Reading a Nanobody Interface on the Ribonuclease YbeY, One Swap at a Time

The target is YbeY, an RNA-cutting enzyme, here from an Omnitrophica bacterium. The chosen site poses a mixed chemical problem. Greasy side chains (Leu40, Leu46, Leu50, Phe66, Phe72) lie among charged ones (Glu4, Asp49, Arg53, Asp73, Glu79). A binder has to cover the grease without stranding the charges. How might a nanobody, a single antibody domain with three binding loops (CDR1 to CDR3), do both?

Structures and binding outcomes here are all computed predictions; none has been measured.

Residues are numbered sequentially along each chain, not by an antibody scheme. Each trial changes the incumbent, the best design so far, which at first is the starting design.

Target sequence: MKIEITNRQKIKRVNLKQLRRYLTKTARLLSISGKKISLLLCDNKLITDLNQRYFKKARPTDVIAFNLSDCFDPDYLGEVVVSVEEAVKVSGQLDLPWQEELLLYCVHGVLHLLGYDDRSKIKRAAMEKKQLQIMRVIK

Starting nanobody sequence: DVQLVESGGGLVQPGGSLRLSCAASESFSVIAIDAWYRQGPGEQRELVAVIALSGTKQYADSVKGRFTISRDNAKNMVYLLMSNLRPEDTAVYYCNRDFGGPWGQGTQVTVSS

Backbone model:
């Protein structure tokens, strides 16, 4: 899978090579190795702005996915925007490594680009099960 | 709300080049999903180019290799560099941000011998 990473944050030094490796494994597990995505690493200020403009919610979120496969190139699934700041905050509250929380946000965003959603209890449970399976294998 | 103003259109001979500009509101500098559309005489508005938040670019098949979308986020500017223009490229060109908002007046591009 082609993964274009843009880093627009200074909160943590993210190992982009390792992140790309994990997401390449994710793509193999999901049978999307021939697809392309963009990943934007940001802070809570930027993701709050996006959340407000696209979803009318003036608050931070962890991940936003923009499906762009319907524009021109069907092999380009779209963009995943993740807040490194939110990953650090949440992982600190849970006493977990922030790198694992960040990776979870990225995997979650990829699943959203593939049409998974978490609006219902059943769909959320299915998506969480899929996320756990992926996280176990790629680490 | 962000206002968009297109400029840089004009009359050009086949094979010529133009650079269109799209100025976003002066109130802030923000990354967005930006696009160029065009509407030819008697036609529906069609998507021509997209630049994603990351800078990933996509183009309609009819303009691939001839048009380049670009963005200067610090200046809130989006550009469309058009080269090797053809009569079929004659249209009013519109920029759009976030696949929403109101349309501007556009800028006329006319390719004629």
């Amino acid at each position: 899978m082609k993964i274009e990473i843009t880093n627009r944050q200074k909160i943590k030094r993210v190992n982009l090579k390792q992140l790309r490796r994990y997401l390449t494994k994710t793509a193999r597990l999901l049978s999307i190795s021939g697809k392309k995505i963009s990943l934007l690493l940001c802070d809570n200020k930027l993701i709050t702005d996006l959340n407000q403009r696209y979803f009318k919610k003036a608050r931070p979120t962890d991940v936003i996915a923009f499906n762009l496969s319907d524009c021109f190139d069907p092999d380009y699934l779209g963009e995943v925007v993740v807040s490194v700041e939110e990953a650090v905050k949440v992982s600190g509250q849970l006493d977990l490594p922030w790198q694992e929380e960040l990776l979870l946000y990225c995997v979650h965003g990829v699943l959203h680009l593939l049409g998974y959603d978490d609006r219902s209890k059943i769909k959320r449970a299915a998506m969480e099960k899929k996320q756990l399976q992926i996280m176990r294998v790629i680490k | 709300d962000v206002q968009l103003v297109e400029s840089g259109g004009g009359l050009v001979q086949p094979g010529g080049s133009l650079r269109l500009s799209c100025a976003a509101s002066e109130s802030f500098s923000v990354i967005a999903i930006d696009a160029w559309y065009r509407q030819g005489p008697g036609e529906q508005r069609e998507l021509v180019a997209v630049i994603a938040l990351s800078g990933t670019k996509q183009y309609a098949d009819s303009v691939k290799g001839r048009f380049t979308i670009s963005r200067d986020n610090a200046k809130n500017m989006v550009y469309l560099l058009m080269s090797n223009l053809r009569p079929e490229d004659t249209a009013v060109y519109y920029c759009n941000r976030d696949f929403g908002g109101p349309w501007g007046q556009g800028t006329q591009v006319t390719v004629s011998s």

1. Q: In CDR2, the binder's Leu53 rests on the target's Leu50, Phe66 and Glu79, and its backbone hydrogen-bonds to Glu79. In CDR3, Asp98 forms a salt bridge with Arg53 and also contacts Tyr54. Both become asparagine. Tag the L53N/D98N variant with one of: better, worse, tie.

A: Worse, by prediction, and by a wide margin; the incumbent stays. The model cannot place either new side chain with confidence, so there are no new contacts to read. Asparagine is polar where Leu53 was greasy and neutral where Asp98 was charged, so both losses may matter, but the pair cannot be separated.

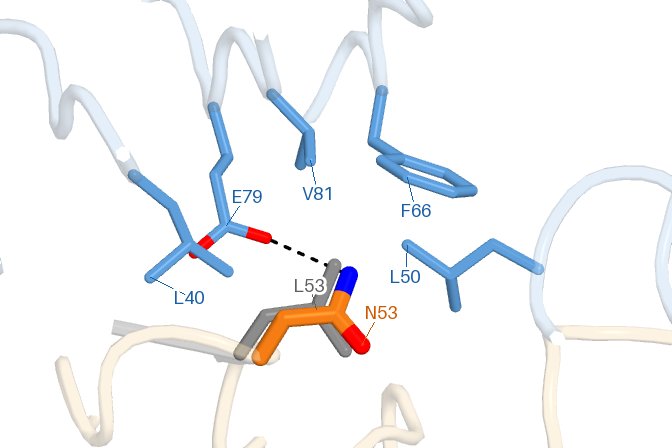
The L53N swap, with the old side chain in gray, the new one in orange and target residues including Leu50, Phe66 and Glu79 in blue. Each close-up shows one of several predicted models, with close polar atoms joined by dashes; the discussion ignores those that don't recur across predictions.

2. Q: Take Leu53 alone, with the same greasy neighbours and the same backbone bond to Glu79, and make it phenylalanine. Would the L53F variant be predicted to bind the target weaker than the incumbent, or stronger?

A: Probably neither; the two are predicted to be roughly equal, and the incumbent stays. Phe53 keeps the backbone bond and now lies against Glu79 and Val81. Elsewhere, Ile33 loses its packing on Tyr54 and Thr56 its hydrogen bond to Glu4. Perhaps the larger greasy surface offsets those losses.

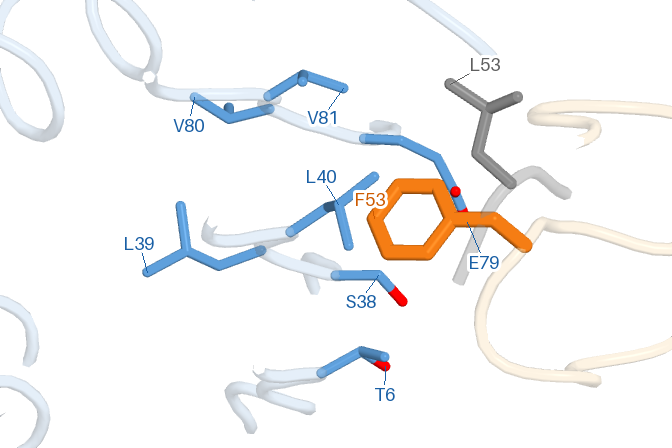
The L53F swap near target residues Leu40, Glu79 and Val81.

3. Q: Next door in CDR2, Ser54 hydrogen-bonds through its side chain to the target's Ser38 and Glu79, and through its backbone to Glu79 again. Lysine is longer and positively charged. True or false: S54K would cost the binder some of its predicted binding.

A: True; much of the binding is predicted to be lost, and the incumbent stays. No confident placement emerges for Lys54. Its charge might have been expected to suit Glu79, so the likelier difficulty is its size in a spot that holds a small serine.

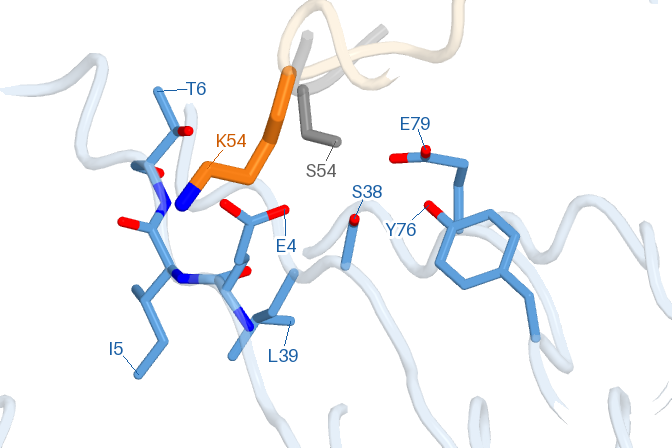
The S54K swap near target residues Glu4, Ser38 and Glu79.

4. Q: Ser54, with those same hydrogen bonds, now becomes aspartate, which is smaller than lysine and negatively charged. In CDR1, Val30, which only grazes Asp49 and Arg53, becomes isoleucine. Is V30I/S54D a predicted upgrade over the incumbent for binding?

A: No, it's predicted to be a steep downgrade, and the incumbent stays. Neither new residue is placed confidently. A negative charge beside Glu79 should be repelled, which is a plausible reason, though V30I came along and its share is unknown.

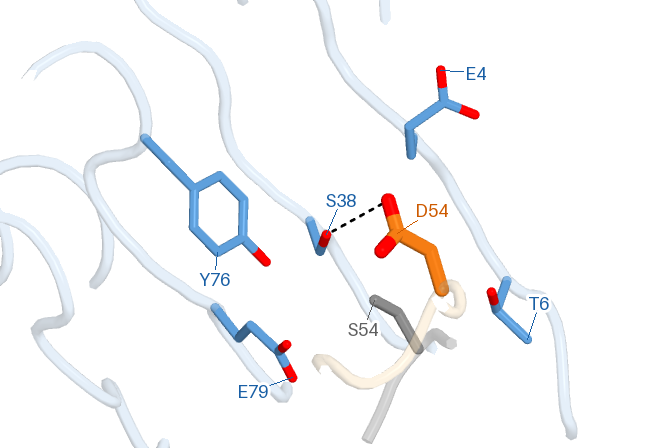
The S54D swap near target residues Glu4, Ser38 and Glu79.

5. Q: L53F returns, replacing the leucine that rests on Leu50, Phe66 and Glu79. With it comes Y59F, also in CDR2, where Tyr59 makes only slight contact with Phe72. Does L53F/Y59F improve the predicted complementarity at the interface?

A: No, binding is predicted to be about unchanged, and the incumbent stays. Phe53 contacts Phe66, Glu79 and Val81 and keeps its backbone bond to Glu79, while Phe59 still only skims Phe72. Thr56 again loses its bond to Glu4. Since Tyr59 touched so little, removing its hydroxyl may simply matter little here.

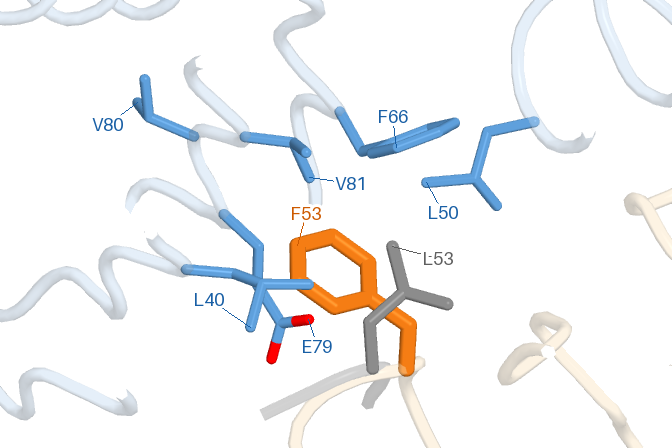
The L53F swap near target residues Leu50, Phe66, Glu79 and Val81.

6. Q: Thr56 in CDR2 hydrogen-bonds to the target's Glu4 and Ser38 and leans on Tyr76. Valine is similar in size but cannot make those bonds. Tag the T56V variant with one of: better, worse, tie.

A: Better, by prediction, so this variant becomes the incumbent. Val56 keeps only the contact with Tyr76, and nearby Gln58 loses its own contact with that tyrosine. The contact list alone does not explain the gain; one possibility is that a greasy side chain is cheaper to bury here than a polar one.

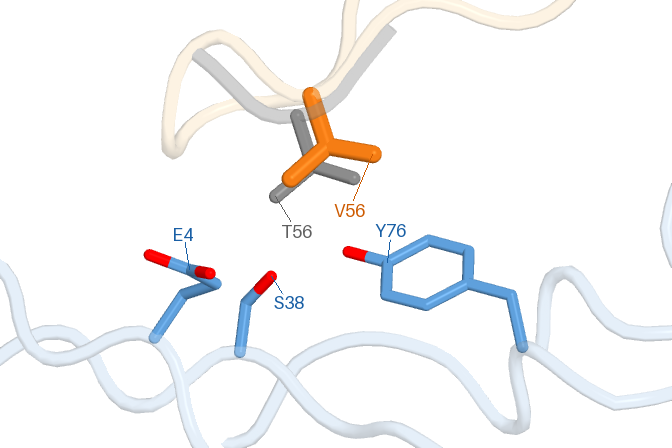
The T56V swap near target residues Glu4, Ser38 and Tyr76.

7. Q: Two more CDR2 residues turn to leucine. Ala52 touches Glu79; Gln58 lies on Phe72 and its side chain hydrogen-bonds to the backbone of Asp73. Would the A52L/Q58L variant be predicted to bind weaker than the incumbent, or stronger?

A: Stronger, most likely, on this prediction, and it becomes the incumbent. Leu52 reaches Leu68, Tyr76 and Glu79, and Leu58 covers Phe72 and Tyr76. Ile31 loses its backbone bond to Arg53, and Asp98 its contacts with Tyr54. Added greasy contact probably outweighs these losses, though the two swaps cannot be ranked.

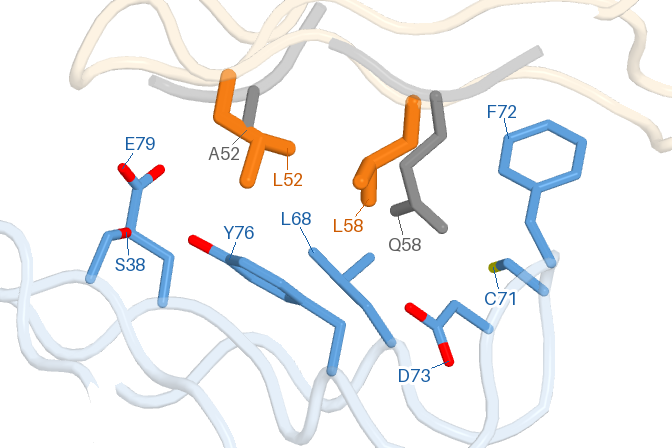
The Q58L and A52L swaps near target residues Leu68, Phe72, Asp73 and Tyr76.

8. Q: Ala32 in CDR1 sits against Arg53, and Asp98 in CDR3 holds its salt bridge with that same arginine. They become isoleucine and glutamate. True or false: A32I/D98E would cost the binder some of its predicted binding.

A: True; a large share of the binding is predicted to be lost, and the incumbent stays. Glu98 keeps the salt bridge, but Ile32 only brushes Tyr54, and the backbone bond from Arg97 to Arg53 disappears. Both new side chains are bigger, so crowding around Arg53 is a reasonable guess.

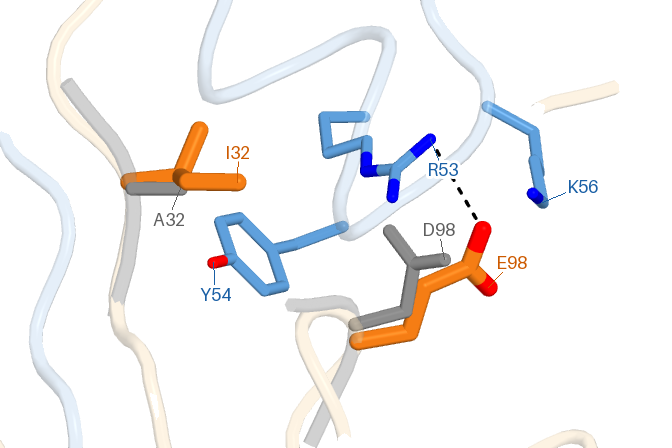
The D98E and A32I swaps near target residues Arg53 and Tyr54.

9. Q: Val30 in CDR1 now rests on Asp49 and becomes threonine. Leu53 lies on Leu40, Leu50 and Glu79, with its backbone bonded to Glu79, and becomes the shorter valine. Is V30T/L53V a predicted upgrade over the incumbent?

A: Yes, it's a predicted upgrade and the new incumbent. Val53 keeps Leu40 and Leu50, and its backbone now bonds to both Arg8 and Glu79. Ser54 gains contact with Thr6 and Leu40 and a backbone bond to Arg8. Thr30 just grazes Arg53. The slimmer valine may let this stretch sit closer, but V30T shares the credit.

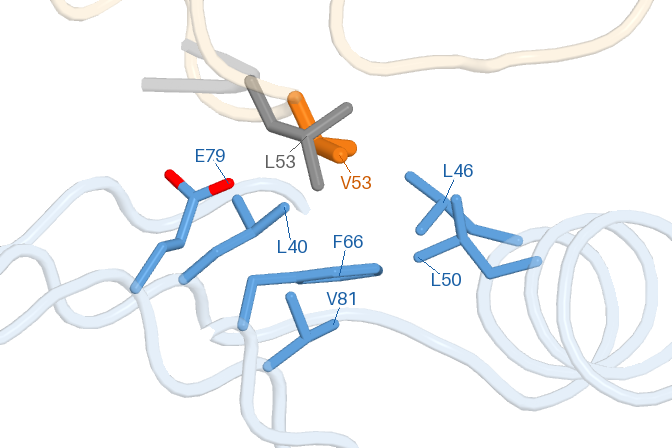
The L53V swap near target residues Leu40, Leu50, Phe66 and Glu79.

10. Q: Val56 now packs against Glu4, and Tyr59 still only skims Phe72. The first becomes proline, the second phenylalanine. Does V56P/Y59F improve the predicted complementarity at the interface?

A: No, binding is predicted to worsen sharply, and the incumbent stays. Pro56 has only faint contact with Ser38 and Tyr76, and Ser54 loses its hydrogen bond to Ser38, while Val53 gains contact with Glu79. Proline's rigid ring may disturb the loop, though Y59F changed too.

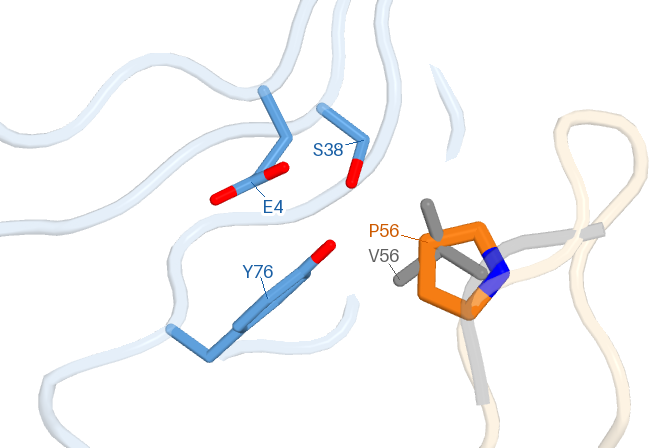
The V56P swap near target residues Glu4, Ser38 and Tyr76.

11. Q: Proline is now tried in CDR1, at Ile31, which packs on Leu46 and Leu50. In CDR2, Leu58, which covers Phe72 and Tyr76, becomes valine. Tag the I31P/L58V variant with one of: better, worse, tie.

A: Better, by prediction, and it becomes the incumbent. Pro31 keeps both leucines and adds Asp49; Val58 keeps both aromatic neighbours. In the framework, Lys64 gains a salt bridge with Asp73, although it also lies near the like-charged Lys36, and Asp61 comes close to Asp73. That salt bridge may help, but the swaps cannot be told apart.

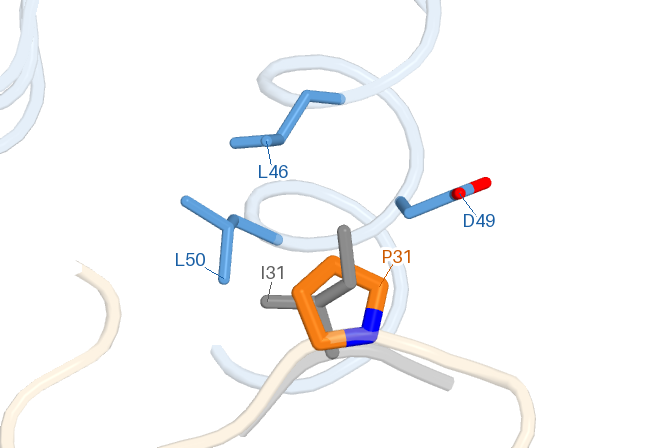
The I31P swap near target residues Leu46, Asp49 and Leu50.

12. Q: Ser54 now touches Thr6 and Leu40, its side chain bonds to Ser38 and Glu79, and its backbone bonds to Arg8 and Glu79. Leucine is greasy and larger. Would the S54L variant be predicted to bind weaker than the incumbent, or stronger?

A: Weaker, most likely, and by a wide predicted margin; the incumbent stays. The model gives no trustworthy position for Leu54. Leucine is bulkier than serine and cannot form side-chain hydrogen bonds, so either property could be to blame.

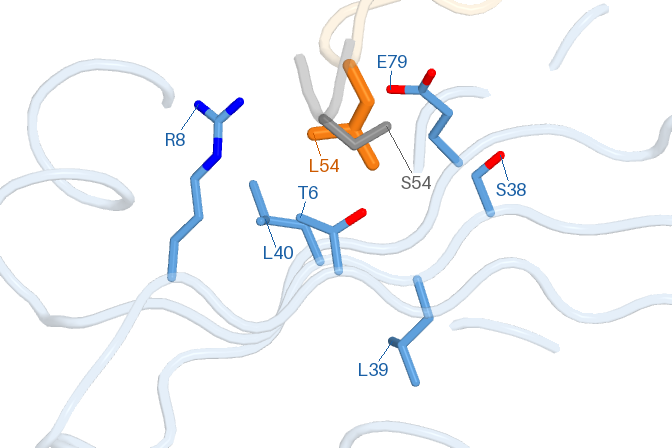
The S54L swap near target residues Thr6, Arg8, Ser38 and Glu79.

13. Q: Val56, packed against Glu4, is trimmed to alanine, and Tyr59, in slight contact with Phe72 and Asp73, becomes isoleucine. True or false: V56A/Y59I would cost the binder some of its predicted binding.

A: True; binding is predicted to fall steeply, and the incumbent stays. Ala56 makes only light contact with Glu4, Ser38 and Tyr76, and Ile59 with Phe72. Pro31 loses all three of its neighbours, while Phe28 and Thr30 pick up contacts with Arg53 and Asp49. Alanine offers less greasy surface, a likely part of the loss, but Y59I is also in play.

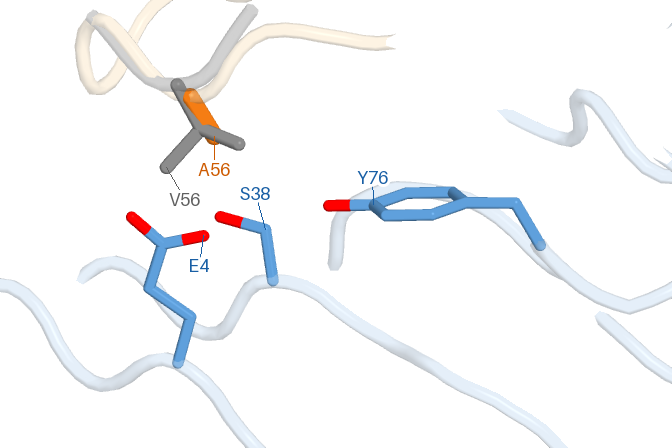
The V56A swap near target residues Glu4, Ser38 and Tyr76.

14. Q: Leu52 rests on Leu68, Tyr76 and Glu79, and Asp98 keeps its salt bridge with Arg53. They become tyrosine and threonine. Is L52Y/D98T a predicted upgrade over the incumbent?

A: No, it's a predicted downgrade, and the incumbent stays. Tyr52 keeps Tyr76 and Glu79 but loses Leu68. Thr98 barely meets Tyr54, and Ser54 gives up Thr6, Leu40 and its bond to Ser38. Pro31 gains a backbone bond to Arg53, and Val56 gains Ser38 and Tyr76. Threonine has no charge to pair with Arg53, one probable cause among several.

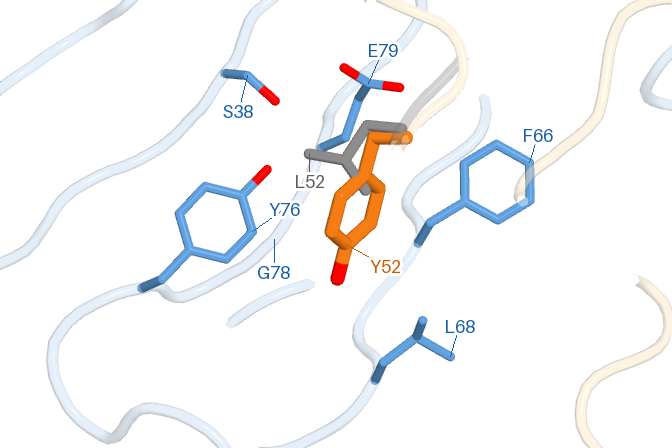
The L52Y swap near target residues Leu68, Tyr76 and Glu79.

15. Q: Val50 in CDR2 lies on Phe72. Val53 packs on Leu40 and Leu50, with backbone bonds to Arg8 and Glu79. They become tryptophan and isoleucine. Does V50W/V53I improve the predicted complementarity at the interface?

A: No, binding is predicted to worsen, and the incumbent stays. Trp50 shifts to Leu68 and Cys71; Ile53 adds Phe66 but loses the backbone bond to Arg8. Pro31 loses Asp49 and Leu50, and Ala32 loses Arg53, despite small gains elsewhere. Extra bulk may be pushing neighbours away, with tryptophan the larger addition.

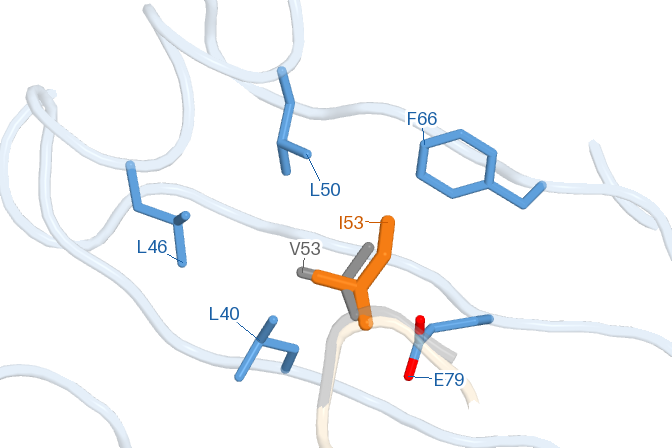
The V53I swap near target residues Leu40, Leu50, Phe66 and Glu79.

16. Q: Leu52, still resting on Leu68, Tyr76 and Glu79, becomes histidine with nothing else changed. Tag the L52H variant with one of: better, worse, tie.

A: Worse, by prediction, and by a large amount; the incumbent stays. His52 has no dependable modelled position. A more polar ring probably suits this partly greasy spot less well than leucine.

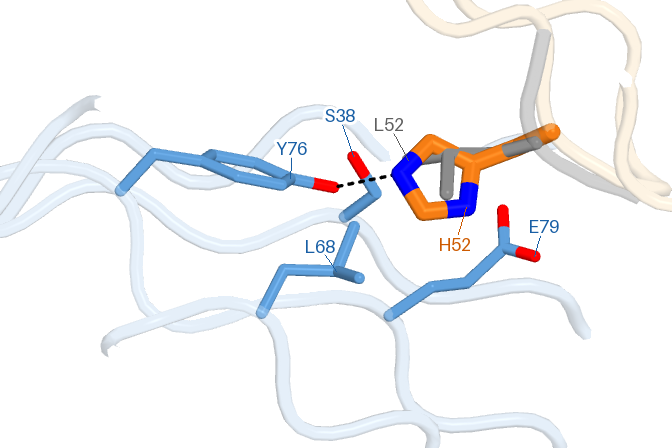
The L52H swap near target residues Leu68, Tyr76 and Glu79.

The overall best is therefore the I31P/L58V variant from trial 11. It differs from the start by V30T, I31P, A52L, L53V, T56V and Q58V, and is predicted to bind far better.

Final nanobody sequence: DVQLVESGGGLVQPGGSLRLSCAASESFSTPAIDAWYRQGPGEQRELVAVILVSGVKVYADSVKGRFTISRDNAKNMVYLLMSNLRPEDTAVYYCNRDFGGPWGQGTQVTVSS

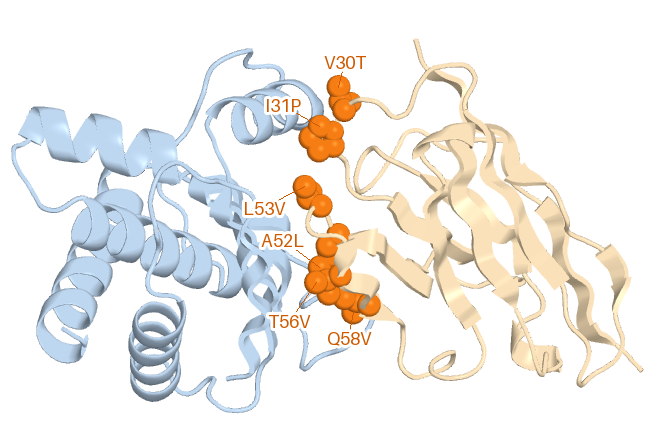
The whole final complex, with the target in pale blue, the binder in pale orange and the side chains that differ from the start as orange spheres.

What does this target want from a binder? The predictions favor a CDR2 that is mostly greasy and closely fitted. Position 52 favors leucine over Leu68 and Tyr76; histidine alone is predicted to be costly, and tyrosine did poorly alongside D98T. Position 53 favors a greasy side chain: phenylalanine merely matches leucine, and valine is in the best design, though it arrived with V30T. Position 56 favors valine, the one gain here that a single swap isolates. Position 58 favors leucine or valine against Phe72 and Tyr76, always with a partner swap.

Position 54 is the exception. Keep the small, polar serine beside Ser38 and Glu79: lysine and leucine each fail alone in the predictions, and aspartate fails in company. At 98, keep aspartate facing Arg53; asparagine, glutamate and threonine all accompany losses, though never alone. Proline at 31 appears welcome against Leu46 and Leu50, while proline at 56 does not. Be wary, too, of added bulk at 32 and 50, where the evidence is paired and so less certain.